# Editing a helical minibinder against a bacterial DUF305 domain-containing protein

The binder covers a largely helical surface of its target, a bacterial DUF305 domain-containing protein, where nonpolar side chains mix with charged ones. The binder has 93 residues, and its first helix supplies most of the interface, with support from the second.

Target sequence: MANAKQIANAVAGSYGKDAGDGLLKLLAGHWGAVKALTDSAKSKSVAGEDKAMNDLGMNAGAIAKFLAGANPNWKESDLDSALLMHGGDHRKQVDLMMSRAPKGEQGAAWTEMQHHMDMIADALADGIAKQFPDKAN

Starting binder sequence: MLSKRLRRLRRLIIFALLIKEMVQAYFFFEQIFLRAKIIIAEENNDGPEELEKLKKELEKAMKLAKKVMKKMMKKLEKLEKELEEAEEEEEEE

Modelled complex:
């Protein structure tokens, strides 16, 4: 997975190889839970979706804890709440896709997810800037 | 066989969704570091030319991400339609 390695390398530049590898492992857990969610939605298994959402939430907590440990300017509770919201965006998007909802509705869910991602990116960027004020590159 | 085709299409859709999430995550992290550069430039009063350059870089990254993600979502839509057609064929047989 070339893109996952690129993510790990970007993080390693500021936080070291162990942090990059650790985040990659947690992202793999995130993607695994999304896969389980998608599988359950395709098989119309609400119980499977609920389990996948629980796994996604546990993984989000682990990501929040990992990130908060790496940067004191990132508050664990804020990250956890934001990542749980992101997980809900996944479920909404997958449910709309599998139900073949109107493309406008699917597009709106996508736009909302991107808005939430922008908010998270801004929050993470604030913490990086505070921790490494001389790393403009 | 139709059963093999159906399983292949299901795996392709799931795989495409995972690739989409990984590509989105890549663009997400790229944009985080660009946003951090902008914040640092603002705090250092590096001047309007440097700030504008960084803001244009972020805009360019965001536009590229939007284009790539739109293409990937269209690919997913096509695979969904192929799966629907395969499911209808299986029901007839």

All structures and outcomes here are computed, and none is measured. Each trial edits the template, the best binder so far, which is initially the starting design.

## Trial 1: Glu21 to Phe, Arg35 to Ala, Ile39 to Phe

Binder Glu21 touches target His90, Arg35 forms salt bridges with target Asp118 and Asp122, and Ile39 rests on target Ala125, Asp126 and Ala129. The variant is predicted to bind far more weakly. It cannot be placed reliably on the target; lost charge pairing and crowding by the new rings are both possible causes.

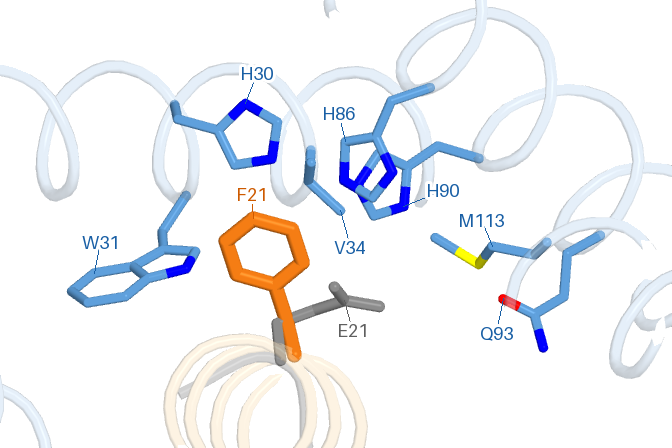
Glu21 to Phe, overlaid on the template's pose, with the old side chain gray, the new one orange, and target residues including Trp31 and His90 blue. In every panel, a dashed line is a polar contact in that particular model; the text goes by what most predictions agree on, which may be fewer bonds.

## Trial 2: Gln24 to Ala, Phe28 to Tyr, Leu76 to Gln

Binder Gln24 touches target Trp110 and hydrogen-bonds to Gln114. Phe28 covers target Met117, Ile120, Ala121 and Leu124, while Leu76 grazes target Met97. The predicted effect is negative. The binding geometry is uncertain, though a hydroxyl at position 28 may suit that nonpolar patch poorly.

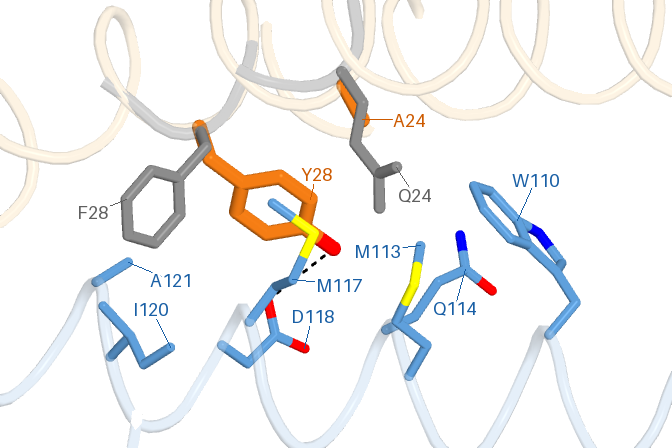
Phe28 to Tyr and Gln24 to Ala near target Trp110, Gln114 and Met117.

## Trial 3: Arg10 to Met, Lys20 to Ile, Phe28 to Leu

Binder Arg10 lies against target Lys42, Lys20 hydrogen-bonds to target Gln93, and Phe28 covers the nonpolar patch. The score is essentially unchanged, and the template stays. Met10 still meets target Lys42, Ile20 moves to target Trp110, and Leu28 keeps only target Met117 and Ala121. Gains and losses may cancel.

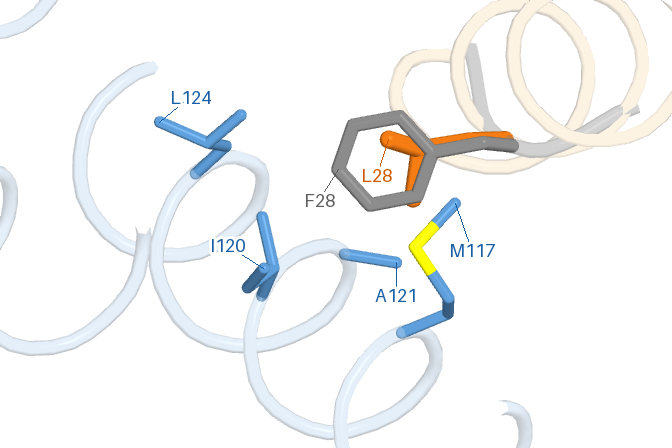
Phe28 to Leu against target Met117, Ile120, Ala121 and Leu124.

## Trial 4: Gln31 to Asp, Phe33 to Tyr, Arg35 to Gln

Binder Gln31 skims target Asp118, Phe33 contacts target Ala10 and Ile128, and Arg35 pairs with target Asp118 and Asp122. This variant is inferior by the score. No dependable pose emerges, but removing a positive charge and adding a negative one beside these aspartates is plausibly unfavorable.

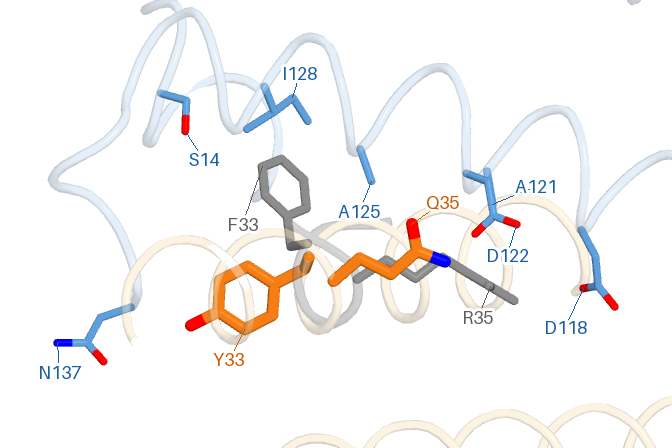
Phe33 to Tyr and Arg35 to Gln, overlaid on the template's pose, near target Asp118, Asp122 and Ile128.

## Trial 5: Met22 to Lys

Binder Met22 sits against target Met1 and Trp31. The variant is predicted to bind more tightly and becomes the template. Lys22 retains target Trp31, and binder Gln24 gains target Met117, although some other contacts lapse. Lysine may suit this site by laying its carbon chain against the ring while its charge stays solvated.

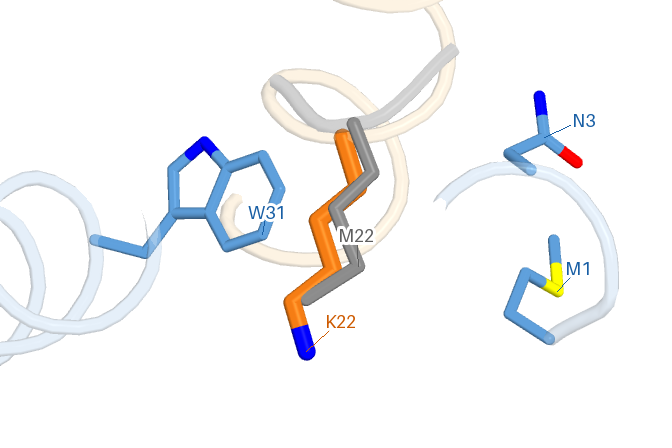
Met22 to Lys beside target Met1, Asn3 and Trp31.

## Trial 6: Leu17 to Gln, Glu80 to Tyr

Binder Leu17 touches target Thr38, and Glu80 forms salt bridges with target Lys42 and Arg100. Together the edits have a negative predicted effect. Gln17 keeps its partner, while Tyr80 trades the salt bridges for target Met97 and Met98. Either the glutamine's polarity or the tyrosine's bulk could be responsible.

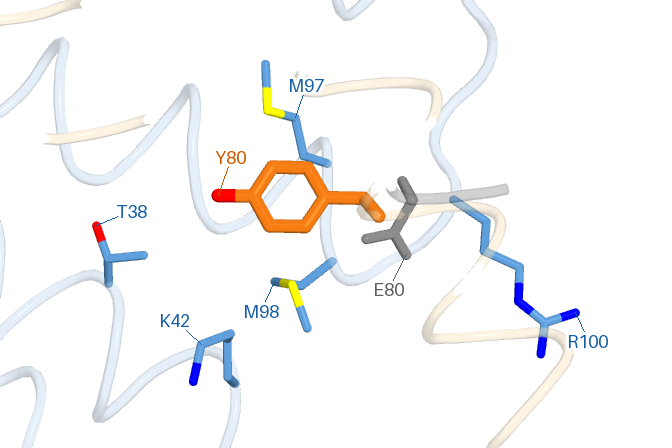
Glu80 to Tyr among target Lys42, Met97, Met98 and Arg100.

## Trial 7: Tyr26 to Glu, Phe29 to Met

Binder Tyr26 lies along target Asn3, Gln6 and Ile7, and Phe29 nestles among target Ile7, Val11, Leu23 and Leu27. The variant is predicted to bind more weakly. Glu26 hardly reaches the target, and Met29 retains only target Ile7, suggesting that lost aromatic packing is the cost.

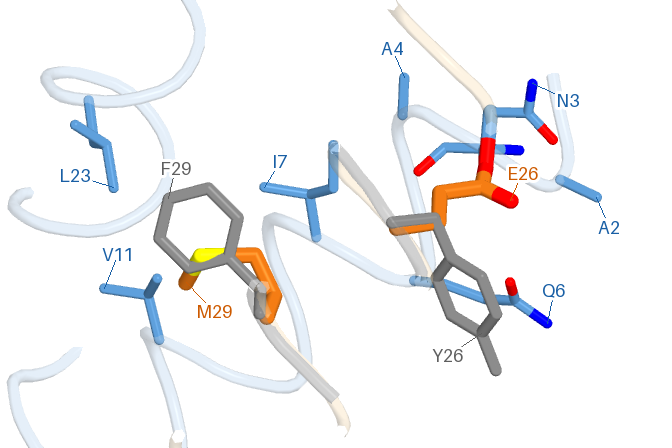
Tyr26 to Glu and Phe29 to Met near target Gln6, Ile7, Val11 and Leu23.

## Trial 8: Arg10 to Asn, Glu80 to Leu

Binder Arg10 abuts target Lys42, and Glu80 pairs with that lysine and target Arg100. The result is superior by the score, and both edits enter the template. Asn10 hydrogen-bonds to target Lys42, while Leu80 settles on target Met97 and Met98. Relief of charge repulsion and new nonpolar packing may both contribute.

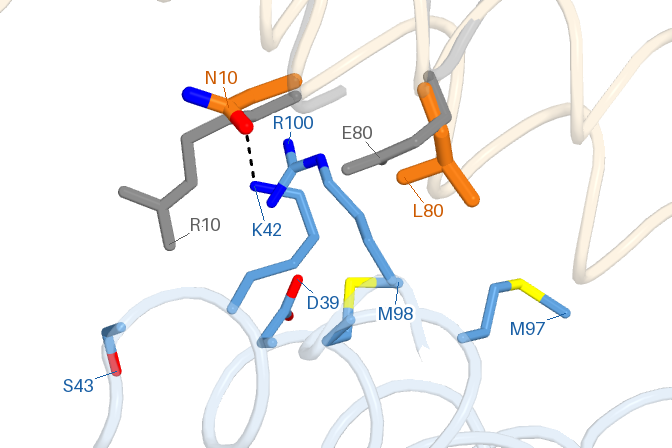
Glu80 to Leu and Arg10 to Asn with target Lys42, Met97 and Met98.

## Trial 9: Ile40 to Arg

Binder Ile40 contacts Ala129, Lys135 and Ala136 near the target's C terminus. The predicted effect is positive, so the edit is kept. Arg40 lies against target Ala129 and Pro133 and hydrogen-bonds to the backbone of target Lys135. Its long reach and polar tip probably suit this loop.

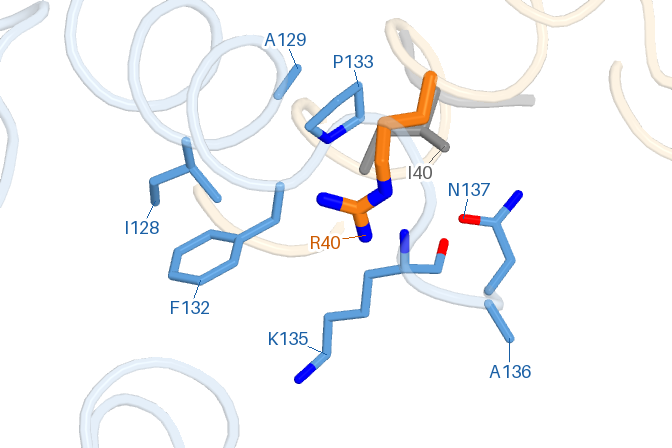
Ile40 to Arg beside target Ala129, Pro133 and Lys135.

## Trial 10: Phe28 to Leu

Binder Phe28 spans target Met117, Ile120, Ala121 and Leu124. With leucine, the design is predicted to bind more weakly. The smaller side chain loses target Ile120 and Leu124, apparently underfilling the patch. The accompanying edits in trial 3 may have masked this cost.

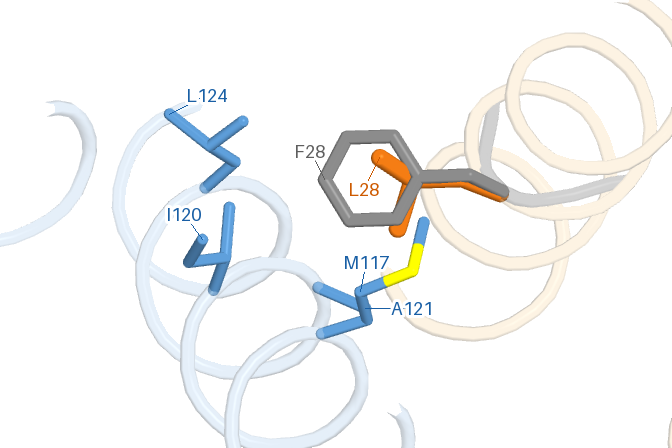
Phe28 to Leu with target Met117, Ile120, Ala121 and Leu124.

## Trial 11: Tyr26 to Gln, Glu77 to Leu

Binder Tyr26 touches target Asn3, Gln6 and Ile7, and Glu77 forms a salt bridge with target Lys103. Predicted binding barely moves, and neither edit is kept. Gln26 preserves those contacts and adds hydrogen bonds to target Asn3 and Gln6, whereas Leu77 only brushes the target. The new bonds may offset the lost bridge.

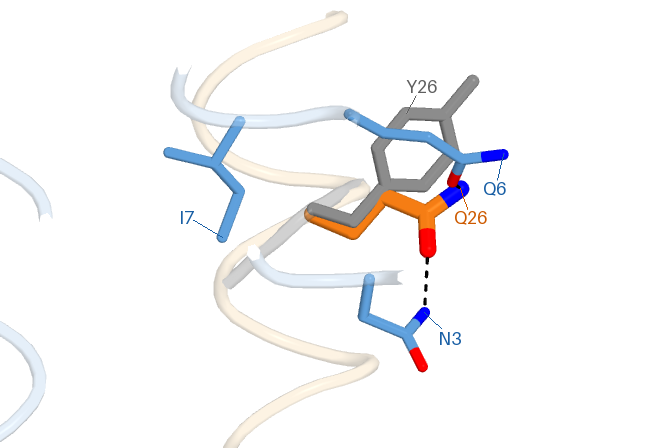
Tyr26 to Gln alongside target Asn3, Gln6 and Ile7.

## Trial 12: Glu21 to His, Gln31 to Met

Binder Glu21 now rests on target Val34, and Gln31 grazes target Asp118. By the score, the variant is inferior. His21 adds contact with target His90, Met31 finds no lasting partner, and binder Arg35 shifts its contacts. These changes do not clearly explain the loss.

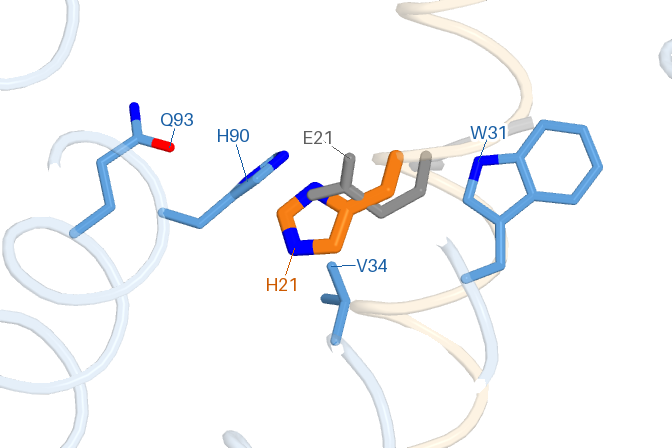
Glu21 to His near target Trp31, Val34, His90 and Gln93.

## Trial 13: Ile39 to Leu, Glu50 to Lys

Binder Ile39 contacts target Ala125, Asp126 and Ala129, while Glu50 scarcely reaches target Asn137. The predicted effect is neutral, leaving the template as it is. Leu39 keeps the same partners and Lys50 has no stable one, consistent with a conservative swap and a peripheral one.

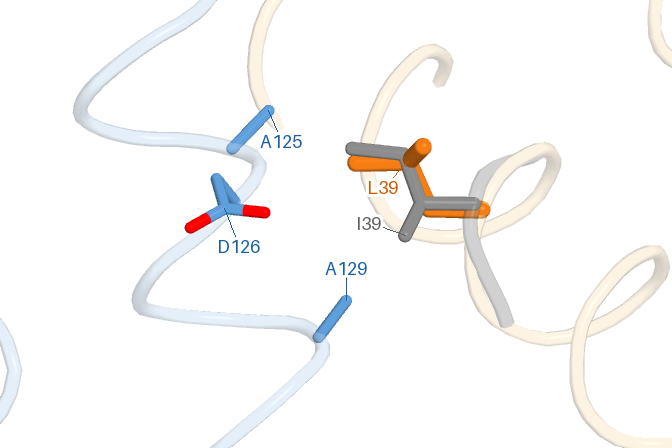
Ile39 to Leu against target Ala125, Asp126 and Ala129.

## Trial 14: Ile14 to Thr, Glu21 to Ser, Met73 to Gln

Binder Ile14 touches target Lys35 and Thr38, Glu21 meets target Val34, and Met73 lies on target Trp110. The variant is predicted to bind more tightly and becomes the template. Thr14 hydrogen-bonds to target Asp39 and Lys42, Ser21 hydrogen-bonds to target Trp31, and Gln73 retains target Trp110. Better polar pairing may explain the gain, but no single edit can be credited.

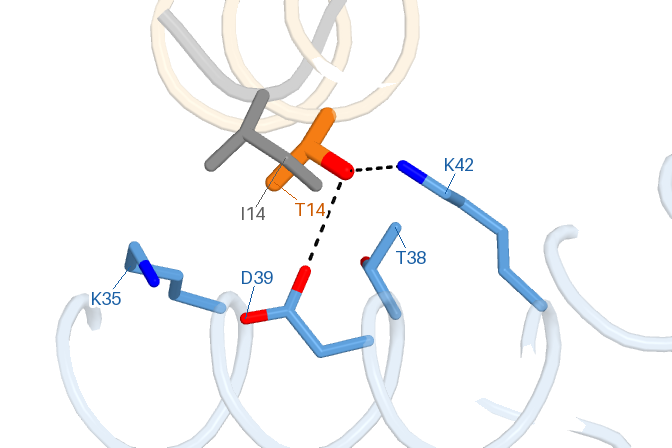
Ile14 to Thr among target Lys35, Thr38, Asp39 and Lys42.

## Trial 15: Phe28 to Leu, Arg40 to Glu

Binder Phe28 covers the patch around target Met117, and Arg40 hydrogen-bonds to target Asn137 and the Lys135 backbone. The pair has a negative predicted effect. Leu28 misses target Leu124, and Glu40 touches target Ala129 and Ala136 without either hydrogen bond. Trials 9 and 10 suggest that both losses matter.

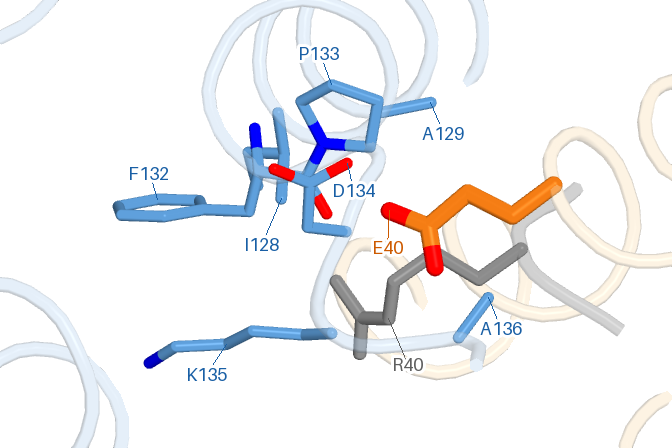
Arg40 to Glu near target Ala129, Pro133, Lys135 and Ala136.

## Trial 16: Gln24 to Leu

Binder Gln24 leans on target Met117. The edited design is inferior by the score. Leu24 adds target Met113, but binder Lys20 loses its hydrogen bond to target Gln93, and binder Leu76 leaves target Trp110. Such disturbances may outweigh the extra packing.

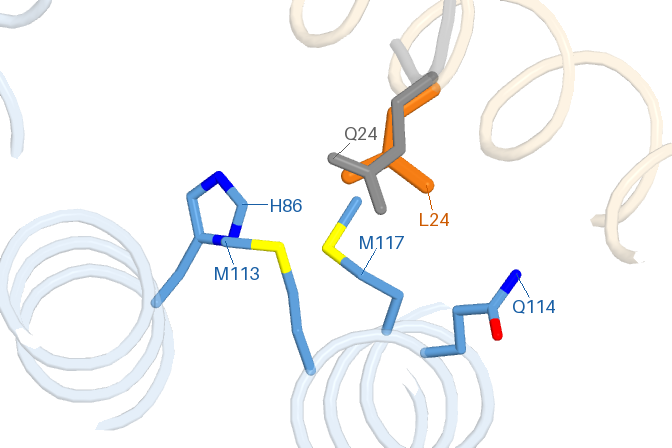
Gln24 to Leu beside target Met113, Gln114 and Met117.

## Trial 17: Leu18 to Val

Binder Leu18 contacts target Trp31. Predicted binding is about the same, and the edit is not retained. Val18 touches target Lys35 instead, perhaps exchanging one modest contact for another.

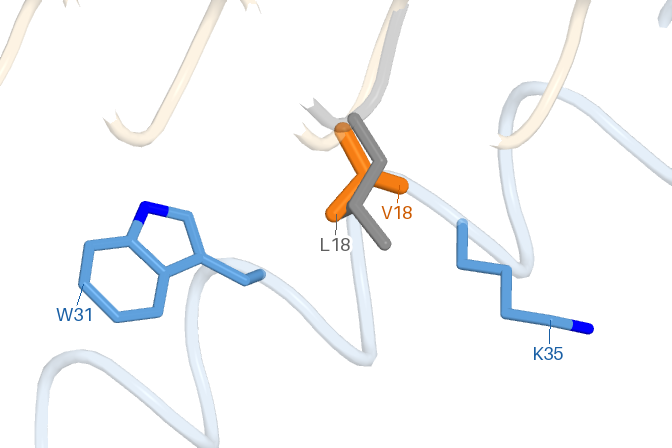
Leu18 to Val with target Trp31 and Lys35.

## The final design and what the target favors

The best design comes from trial 14. It carries Arg10 to Asn, Ile14 to Thr, Glu21 to Ser, Met22 to Lys, Ile40 to Arg, Met73 to Gln and Glu80 to Leu. It is far superior to the starting design by the score, and its interface is modelled with confidence.

Final binder sequence: MLSKRLRRLNRLITFALLIKSKVQAYFFFEQIFLRAKIIRAEENNDGPEELEKLKKELEKAMKLAKKVMKKMQKKLEKLLKELEEAEEEEEEE

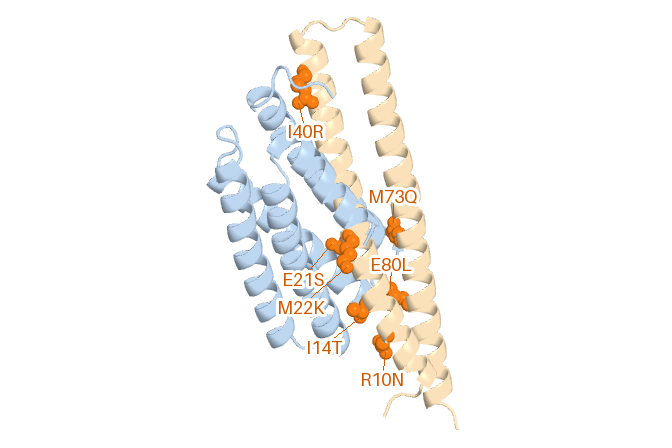
The final complex, with the target pale blue, the binder pale orange and the side chains that differ from the start as orange spheres.

The predictions favor a nonpolar center built on binder Phe28, Phe29, Ile32 and Phe33. The evidence is clearest for Phe28, which covers the target patch from Met117 to Leu124 more fully than leucine does. Binder Arg35 appears worth keeping opposite target Asp122, although it is only replaced alongside other edits.

Around that center, single edits support binder Lys22 beside target Trp31 and binder Arg40 at the target's terminal loop. Grouped edits favor small hydrogen-bonding side chains at binder positions 10, 14 and 21, and leucine at position 80 against target Met97. Binder positions 18 and 39 seem to tolerate similar aliphatic residues.

The predictions disfavor leucine at binder positions 24 and 28. Less certainly, because the edits come in groups, they argue against rings at position 21, tyrosine in the nonpolar center, methionine at position 29, and acids at positions 26, 31 and 40.